# Minibinder variants against MsrB

The target was peptide methionine sulfoxide reductase MsrB.

Target sequence: MDKVQKTDEEWRRELTAEQYHVTREKGTERPFSGEYDKTKETGTYLCVACGNPLFTSETKFDSGSGWPSFSAPLSQESVRTEEDDKLFMRRTEVLCSRCDAHLGHVFDDGPQPTGQRYCMNSVALKLEKEGEKK

Starting binder sequence: QPPSFYPFVFPGIETEEDFEEMDEFFEDEREYIRERLEEAKRNGEDVEDIERFLRRLESDYEDFLEAYEDYKRKNQ

Here is the predicted structure of the unmutated complex.
């Protein structure tokens, strides 16, 4: 696995302020506001920071939560997880395995067969549509 | 069962600052969702998910207030 490491200054130059806030400062986009909340287009969702392929549209589902949701990552090596205890919530943080960008959280209330709901910030993702492969 | 949007765990509020932090979170989030709901109505968007989110948030707030009452009893 090829890790991507950059300084905070380098990330600030490459990312928008909102992208930086979410991916590097563990911010959360507001519900019902993100670009990919209701997106149905076919493609691969990449880490917005480093381009690591994270999710395929095939596992995306409508959770009604106000954030884009996936039932599984593209592979077990696409993401990694850490425990997150904030505001009296015990959540499992999901990070990009290549650059450690904060992506969102994973929950056990997802659809079968995985039972998982990867609840992602749209700002942390970039959809590479099937017809846009370059 | 609808999915859990914020999986709050109120094992016990330990300080008044805990209460204040959570109360602020709930007030800010409710205000945002109400504004987003009005925007969605103006735009002709389907509002069912937003309304459900707001109802769940209000229910979570009621659970939070109950936990705070338990905290006050413990600290008499």
């Amino acid at each position: 696995m090829d890790k991507v490491q950059k300084t905070d200054e380098e990330w600030r130059r490459e990312l928008t302020a909102e992208q930086y806030h979410v991916t590097r400062e563990k911010g959360t986009e507001r519900p019902f506001s993100g670009e990919y909340d209701k997106t149905k287009e076919t493609g691969t969702y990449l880490c917005v920071a480093c381009g690591n392929p994270l999710f395929t549209s095939e596992t995306k589902f409508d959770s009604g939560s106000g954030w884009p949701s996936f039932s599984a990552p593209l592979s077990q090596e696409s993401v990694r997880t850490e425990e997150d205890d904030k505001l009296f919530m015990r959540r499992t943080e999901v990070l990009c395995s290549r650059c450690d960008a904060h992506l969102g959280h994973v929950f056990d209330d997802g659809p079968q067969p995985t039972g998982q709901r990867y609840c992602m910030n749209s700002v942390a993702l970039k959809l590479e549509k099937e017809g846009e492969k370059k | 069962q609808p999915p859990s949007f914020y999986p709050f765990v109120f094992p016990g509020i330990e300080t008044e600052e805990d209460f204040e932090e959570m109360d602020e979170f709930f007030e800010d989030e409710r205000e945002y969702i109400r504004e987003r709901l009005e925007e969605a109505k103006r735009n002709g968007e389907d509002v069912e998910d937003i309304e459900r989110f707001l109802r769940r948030l209000e229910s979570d707030y009621e659970d939070f207030l109950e936990a705070y009452e338990d905290y006050k009893r413990k600290n008499q």

All structures and binding outcomes described here were predicted by computation, and none came from an assay.

1. F5M changed a residue in the binder's N-terminal loop, where the phenylalanine lay against target G64 and S65. The mutation was predicted to be helpful, and the variant became the running best. The methionine packed against target T28, W67 and C119 and made a backbone hydrogen bond to target R91, while binder I13 gained contact with target F88. A slender, flexible side chain probably reached a hydrophobic site that the rigid ring could not.

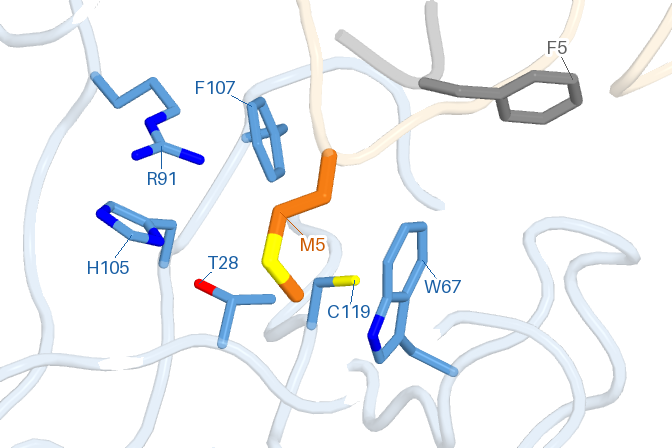
F5M among target T28, W67, R91 and C119, with the old binder laid onto the new pose, the old side chain gray, the new one orange and target residues blue. These views use one predicted model apiece and draw its polar contacts as dashes; the text counts only contacts that most of the models share.

2. M5I, P7L and E29V were made together. In the binder's loop, M5 had touched target T28, W67 and C119, and P7 target M89, R91 and F107; in helix 1, E29 had formed a salt bridge with target R30. The combination was predicted to be very harmful relative to the running best. The variant could not be placed reliably on the target, so no contacts were available to explain the loss.

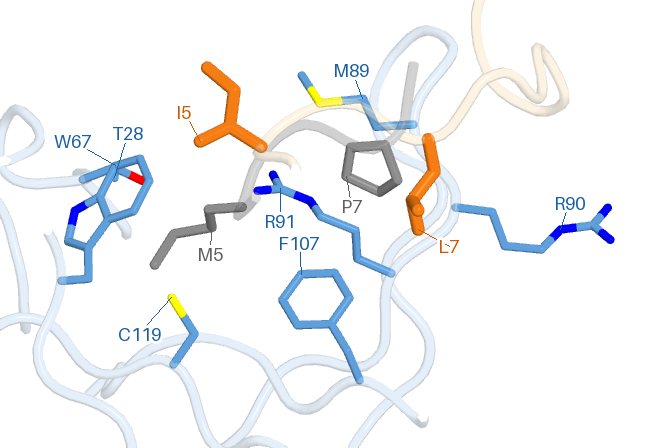
M5I and P7L with target T28, W67, M89, R91, F107 and C119.

3. This variant carried S4W, M5T and E29T. Binder S4 had made a backbone hydrogen bond to target R117, M5 had occupied the site beside target W67, and E29 had paired with target R30. It was predicted to be harmful and was dropped. The binder shifted: W4 lay on target S65, T5 only grazed target D109 and R117, and T29 had no lasting partner. Binder P3 and Y6 also lost packing, but no single mutation could be blamed.

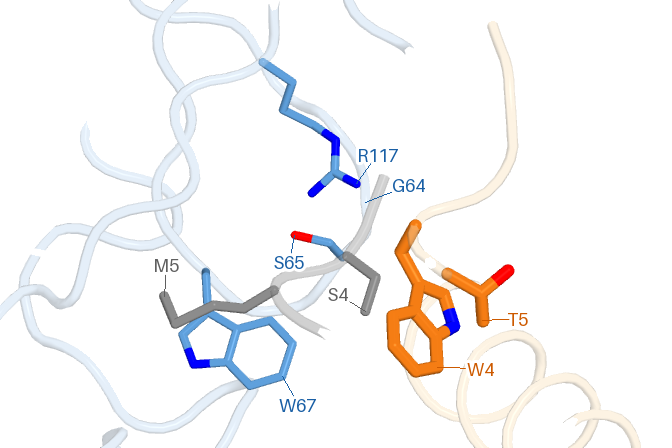
M5T and S4W near target G64, S65, W67 and R117, with the old binder laid onto the new pose.

4. P3L replaced a binder loop proline that rested on target S63 and R117. The prediction was that it would be harmless, with no gain over the running best, so P3 stayed. Leucine kept both contacts and added target D109, suggesting that the proline ring was not essential here.

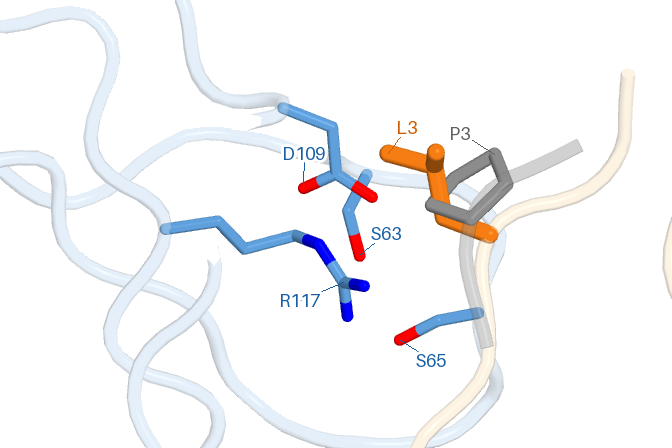
P3L beside target S63, S65, D109 and R117.

5. V9F, F10M and D18F altered the binder around target F88. The backbone of V9 had hydrogen-bonded to that residue's backbone, while F10 in the loop and D18 in helix 1 had packed against it. Together they were predicted to be severely harmful and were discarded. No dependable binding arrangement emerged. Two new aromatic rings may have crowded the region, though the loss of the F10 ring could also have mattered.

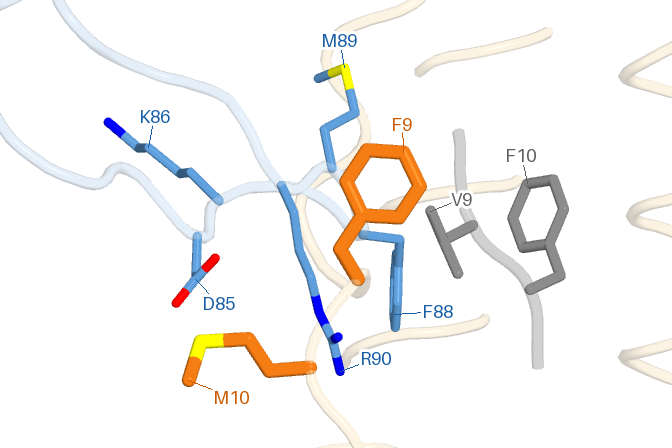
V9F and F10M near target F88, M89 and R90, with the variant laid onto the earlier design's pose.

6. Y6R put a positive charge in the binder's loop, where tyrosine had lain against target W67 and M89. It was predicted to be harmful, and the running best stood. The arginine found no stable partner and the binder moved, separating its P3 from target R117 and its M5 from target T28 and W67. The aromatic ring probably suited this nonpolar surface and helped hold its neighbors in place.

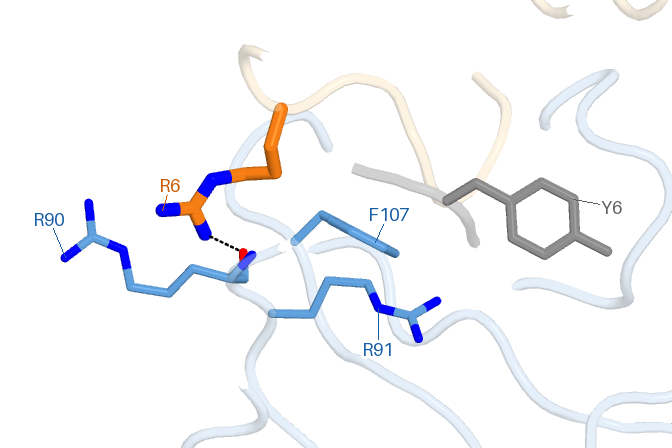
Y6R near target R90, R91 and F107, with the old binder laid onto the new pose.

7. E29M removed the helix 1 carboxylate that paired with target R30. Compared with the running best, this was predicted to be harmful. Methionine settled on target P31, the binder shifted, and its loop lost contacts with target T28, R91 and R117. Nonpolar packing apparently did not make up for leaving the target's arginine without an acidic partner.

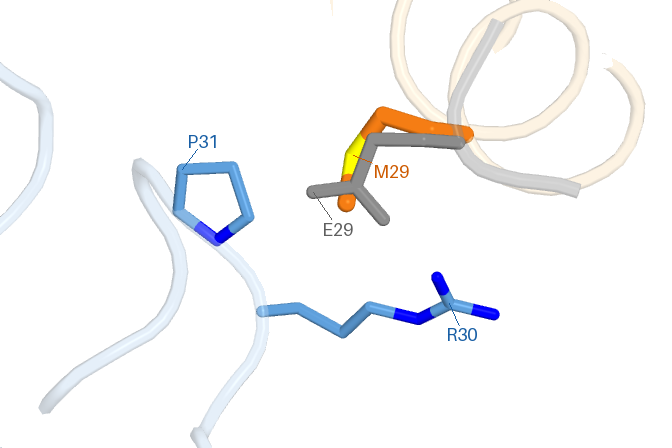
E29M beside target R30 and P31.

8. V9L and I13L in the binder's loop were combined with F53I in helix 2. V9 had bonded to the backbone of target F88, I13 had touched the same residue, and F53 had spanned target P31, F32 and W67. The set was predicted to be very harmful and was not kept. L9 retained the bond and added packing, and L13 stayed on target F88, but I53 reached only target F32. Binder M5 lost target T28, R91 and C119. A smaller residue at 53 may have loosened the interface, although it was not tested alone.

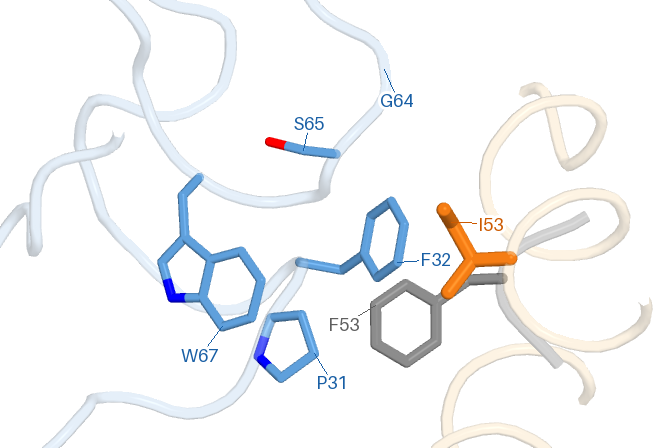
F53I with target P31, F32, G64, S65 and W67.

9. F10M, G12Y and D28N came next. In the binder's loop, F10 had packed against target F88 and G12 had brushed it; D28 in helix 1 had just reached target R30. This variant was predicted to be harmful and was set aside. Y12 packed against target F88 and R90, hydrogen-bonding to the latter, and N28 remained peripheral. However, M10 held no steady contact, binder F8 left target M89, and binder V9 lost its backbone bond. Those losses plausibly outweighed the tyrosine's additions.

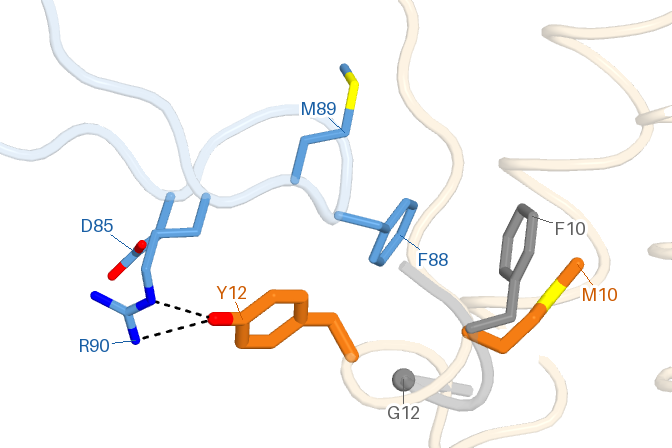
G12Y and F10M with target D85, F88, M89 and R90.

10. I33V shortened a binder side chain in helix 1 that sat on target F32. It was predicted to be harmless but no improvement, and was not adopted. Valine only skimmed target P31, while binder E29 gained packing there. The isoleucine's contact therefore seemed to contribute little.

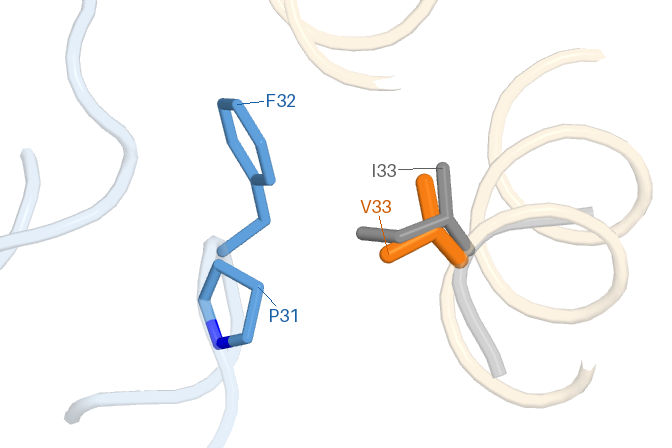
I33V next to target P31 and F32.

11. I13L was tried alone, at the binder loop position touching target F88. Its predicted effect was neutral, leaving the running best unchanged. Leucine made the same contact, as might be expected of a similarly sized hydrophobic residue. This pointed to V9L, F53I or the combination as the source of harm in variant 8.

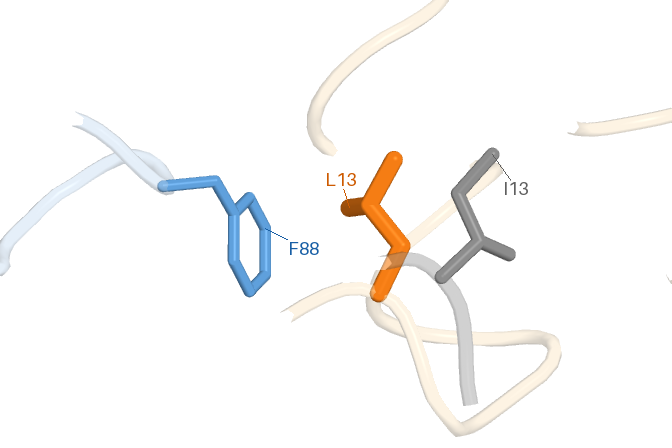
I13L next to target F88.

12. I13L was then joined by M22A and Y32W, both in helix 1. Binder I13 had touched target F88, M22 target L87 and F88, and Y32 target R30 and P31, with a hydrogen bond to the P31 backbone. The three were predicted to be harmless overall, without displacing the running best. L13 and A22 both contacted target F88, and W32 preserved the tyrosine's interactions while adding target S33. New packing by binder V9 and F25 may have offset the contact that A22 lost with target L87.

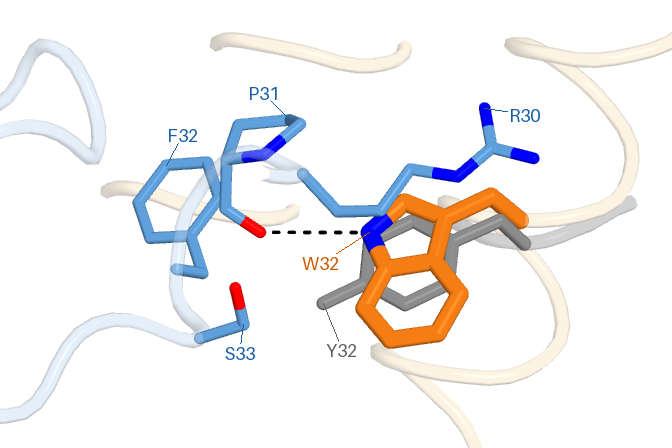
Y32W with target R30, P31, F32 and S33.

13. Y6W, D18V and D49Y changed the binder's loop and both helices. Y6 had lain on target W67 and M89, and D18 on target F88; D49 had touched target F32 and G64 and formed a salt bridge with target K38. The variant was predicted to be highly harmful and was rejected. Its position on the target was too uncertain to interpret. Added bulk and the removal of a charge pair were possible causes, but neither was isolated.

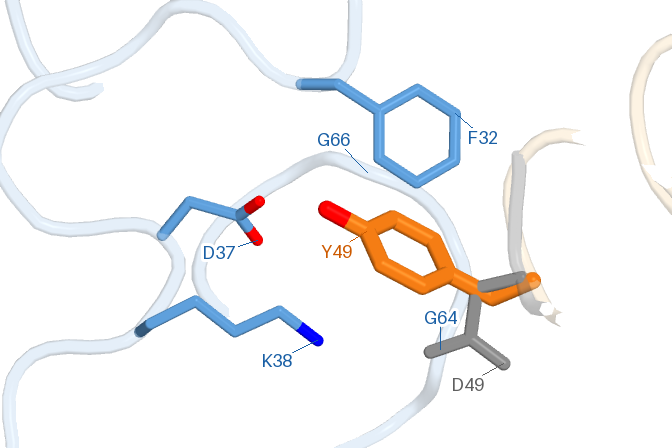
D49Y near target F32, K38 and G64, with the variant laid onto the earlier design's pose.

14. G12L added a side chain to the binder's loop where glycine had scarcely reached target F88. Predicted to be harmless, it roughly matched the running best and was not carried forward. Leucine packed against target R90, so there seemed to be room here, but little reward for filling it.

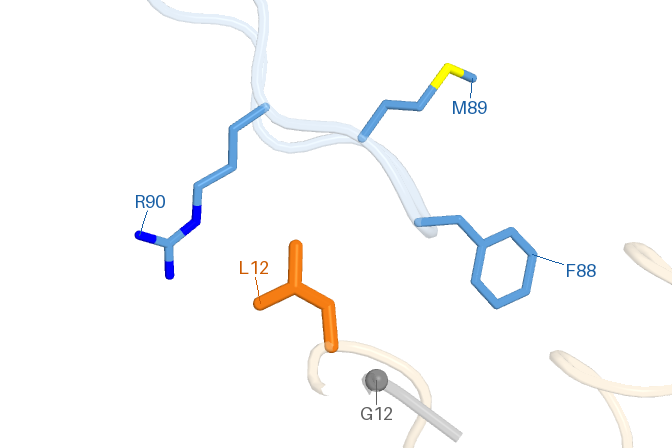
G12L beside target F88, M89 and R90.

15. E29Y placed an aromatic ring at the binder's helix 1 salt bridge with target R30. This single mutation was predicted to be very harmful, and E29 was retained. Tyrosine lay against target R30 and P31, but binder P3 lost target R117, P7 lost target R91, and V9 lost its backbone bond to target F88. The bulky, uncharged ring may have changed how the helix sat and so disturbed the loop.

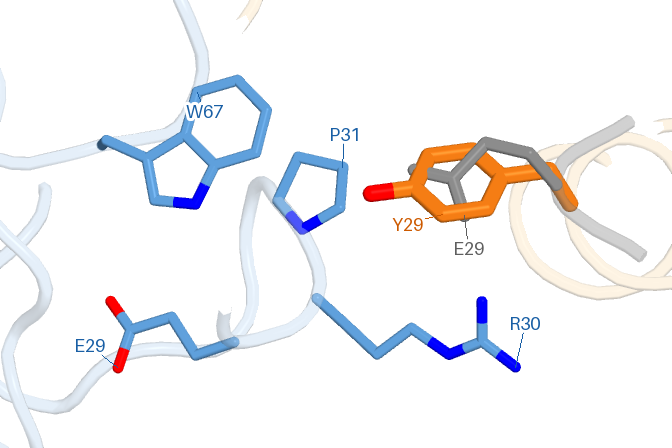
Binder mutation E29Y with the target's own E29, R30, P31 and W67.

16. M22A, now alone, trimmed the helix 1 methionine that touched target L87 and F88. The change was predicted to be neutral, and the running best kept its methionine. Alanine still contacted target F88 but not L87, suggesting that the long side chain was dispensable.

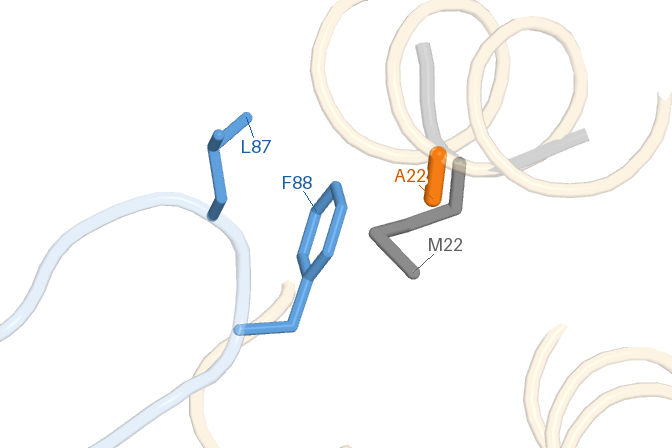
M22A beside target L87 and F88.

17. S4E, E21I and E29F were introduced together. Binder S4 had bonded through its backbone to target R117, while in helix 1 E21 had rested on target L87 and E29 had paired with target R30. The predicted effect was strongly harmful, and none was kept. No trustworthy complex was obtained. The ring at 29 recalled variant 15, but the other mutations could have contributed.

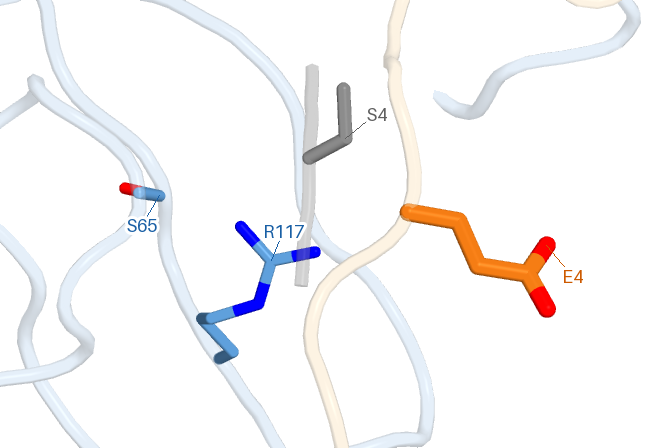
S4E near target S65 and R117, with the variant laid onto the earlier design's pose.

18. M5K replaced the binder methionine that packed against target T28, W67 and C119. It was predicted to be harmful compared with the running best. Lysine made only glancing contact with target S63, S65, W67, F107 and R117. Although it is also long and flexible, its charged tip was probably unsuited to this largely nonpolar site.

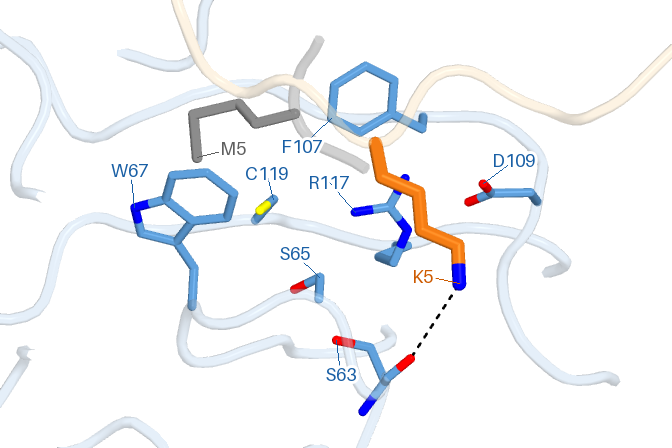
M5K among target S63, S65, W67, F107, R117 and C119.

19. P7N was combined with E21V and E29Q. Binder P7 had packed against target M89, R91 and F107, E21 had touched target L87, and E29 had formed the salt bridge with target R30. The variant was predicted to be helpful and became the running best. N7 packed against target R91 and hydrogen-bonded to the backbone of target R90 through both its backbone and its side chain. V21 and Q29 made only faint contact, but binder D28 took over the salt bridge, and P3 gained target S65. Unlike proline, asparagine can donate hydrogen bonds, which may have secured the loop, though no mutation could be credited individually.

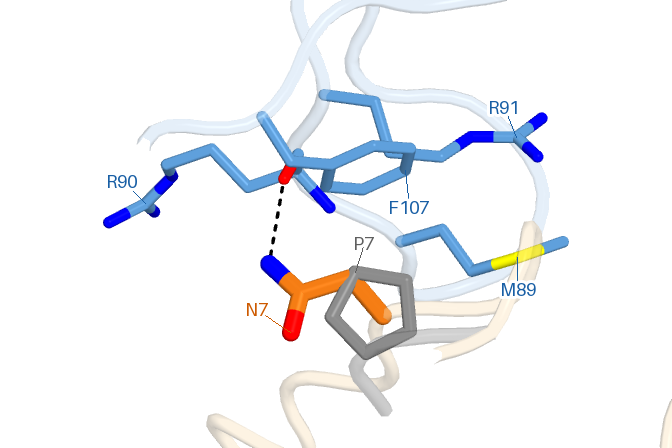
P7N with target M89, R90, R91 and F107.

The best design overall was variant 19, carrying F5M, P7N, E21V and E29Q. It was predicted to bind far better than the starting design, and its interface was modelled with confidence.

Final binder sequence: QPPSMYNFVFPGIETEEDFEVMDEFFEDQREYIRERLEEAKRNGEDVEDIERFLRRLESDYEDFLEAYEDYKRKNQ

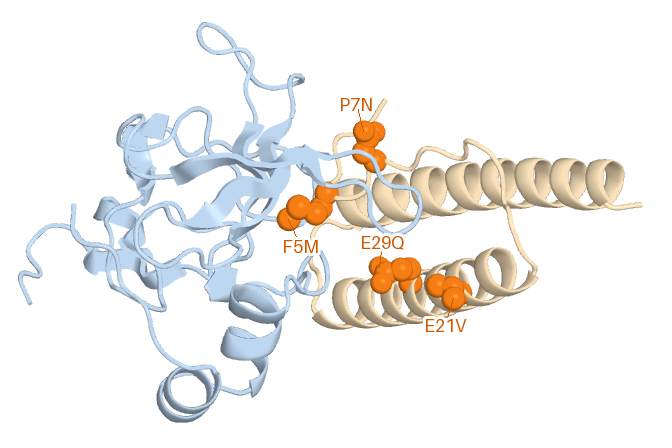
The final complex, with the target pale blue, the binder pale orange and side chains that differ from the start as orange spheres.

The predictions favored a binder whose N-terminal loop combined hydrophobic packing with backbone hydrogen bonds. Methionine at 5, against target T28, W67, H105 and C119, did better than phenylalanine or lysine, and tyrosine at 6, against target W67 and M89, did better than arginine. Binder positions 4, 5, 7 and 9 bonded through their backbones to target R117, R91, R90 and F88, respectively, with asparagine at 7 favored as part of a combination.

On the helices, the predictions favored an acidic partner for target R30, supplied by binder E29 or D28, and an aromatic residue at 32 able to hydrogen-bond to target P31. Binder F10, D49 and F53 appeared worth keeping for target F88, K38 and the P31, F32 and W67 patch, respectively, although they were changed only in combinations. Positions 3, 12, 13, 22 and 33 tolerated nonpolar replacements without benefit. The changes to avoid were positive charge at 5 or 6, methionine or an aromatic ring at 29, and added packing that came at the expense of the loop's backbone bonds.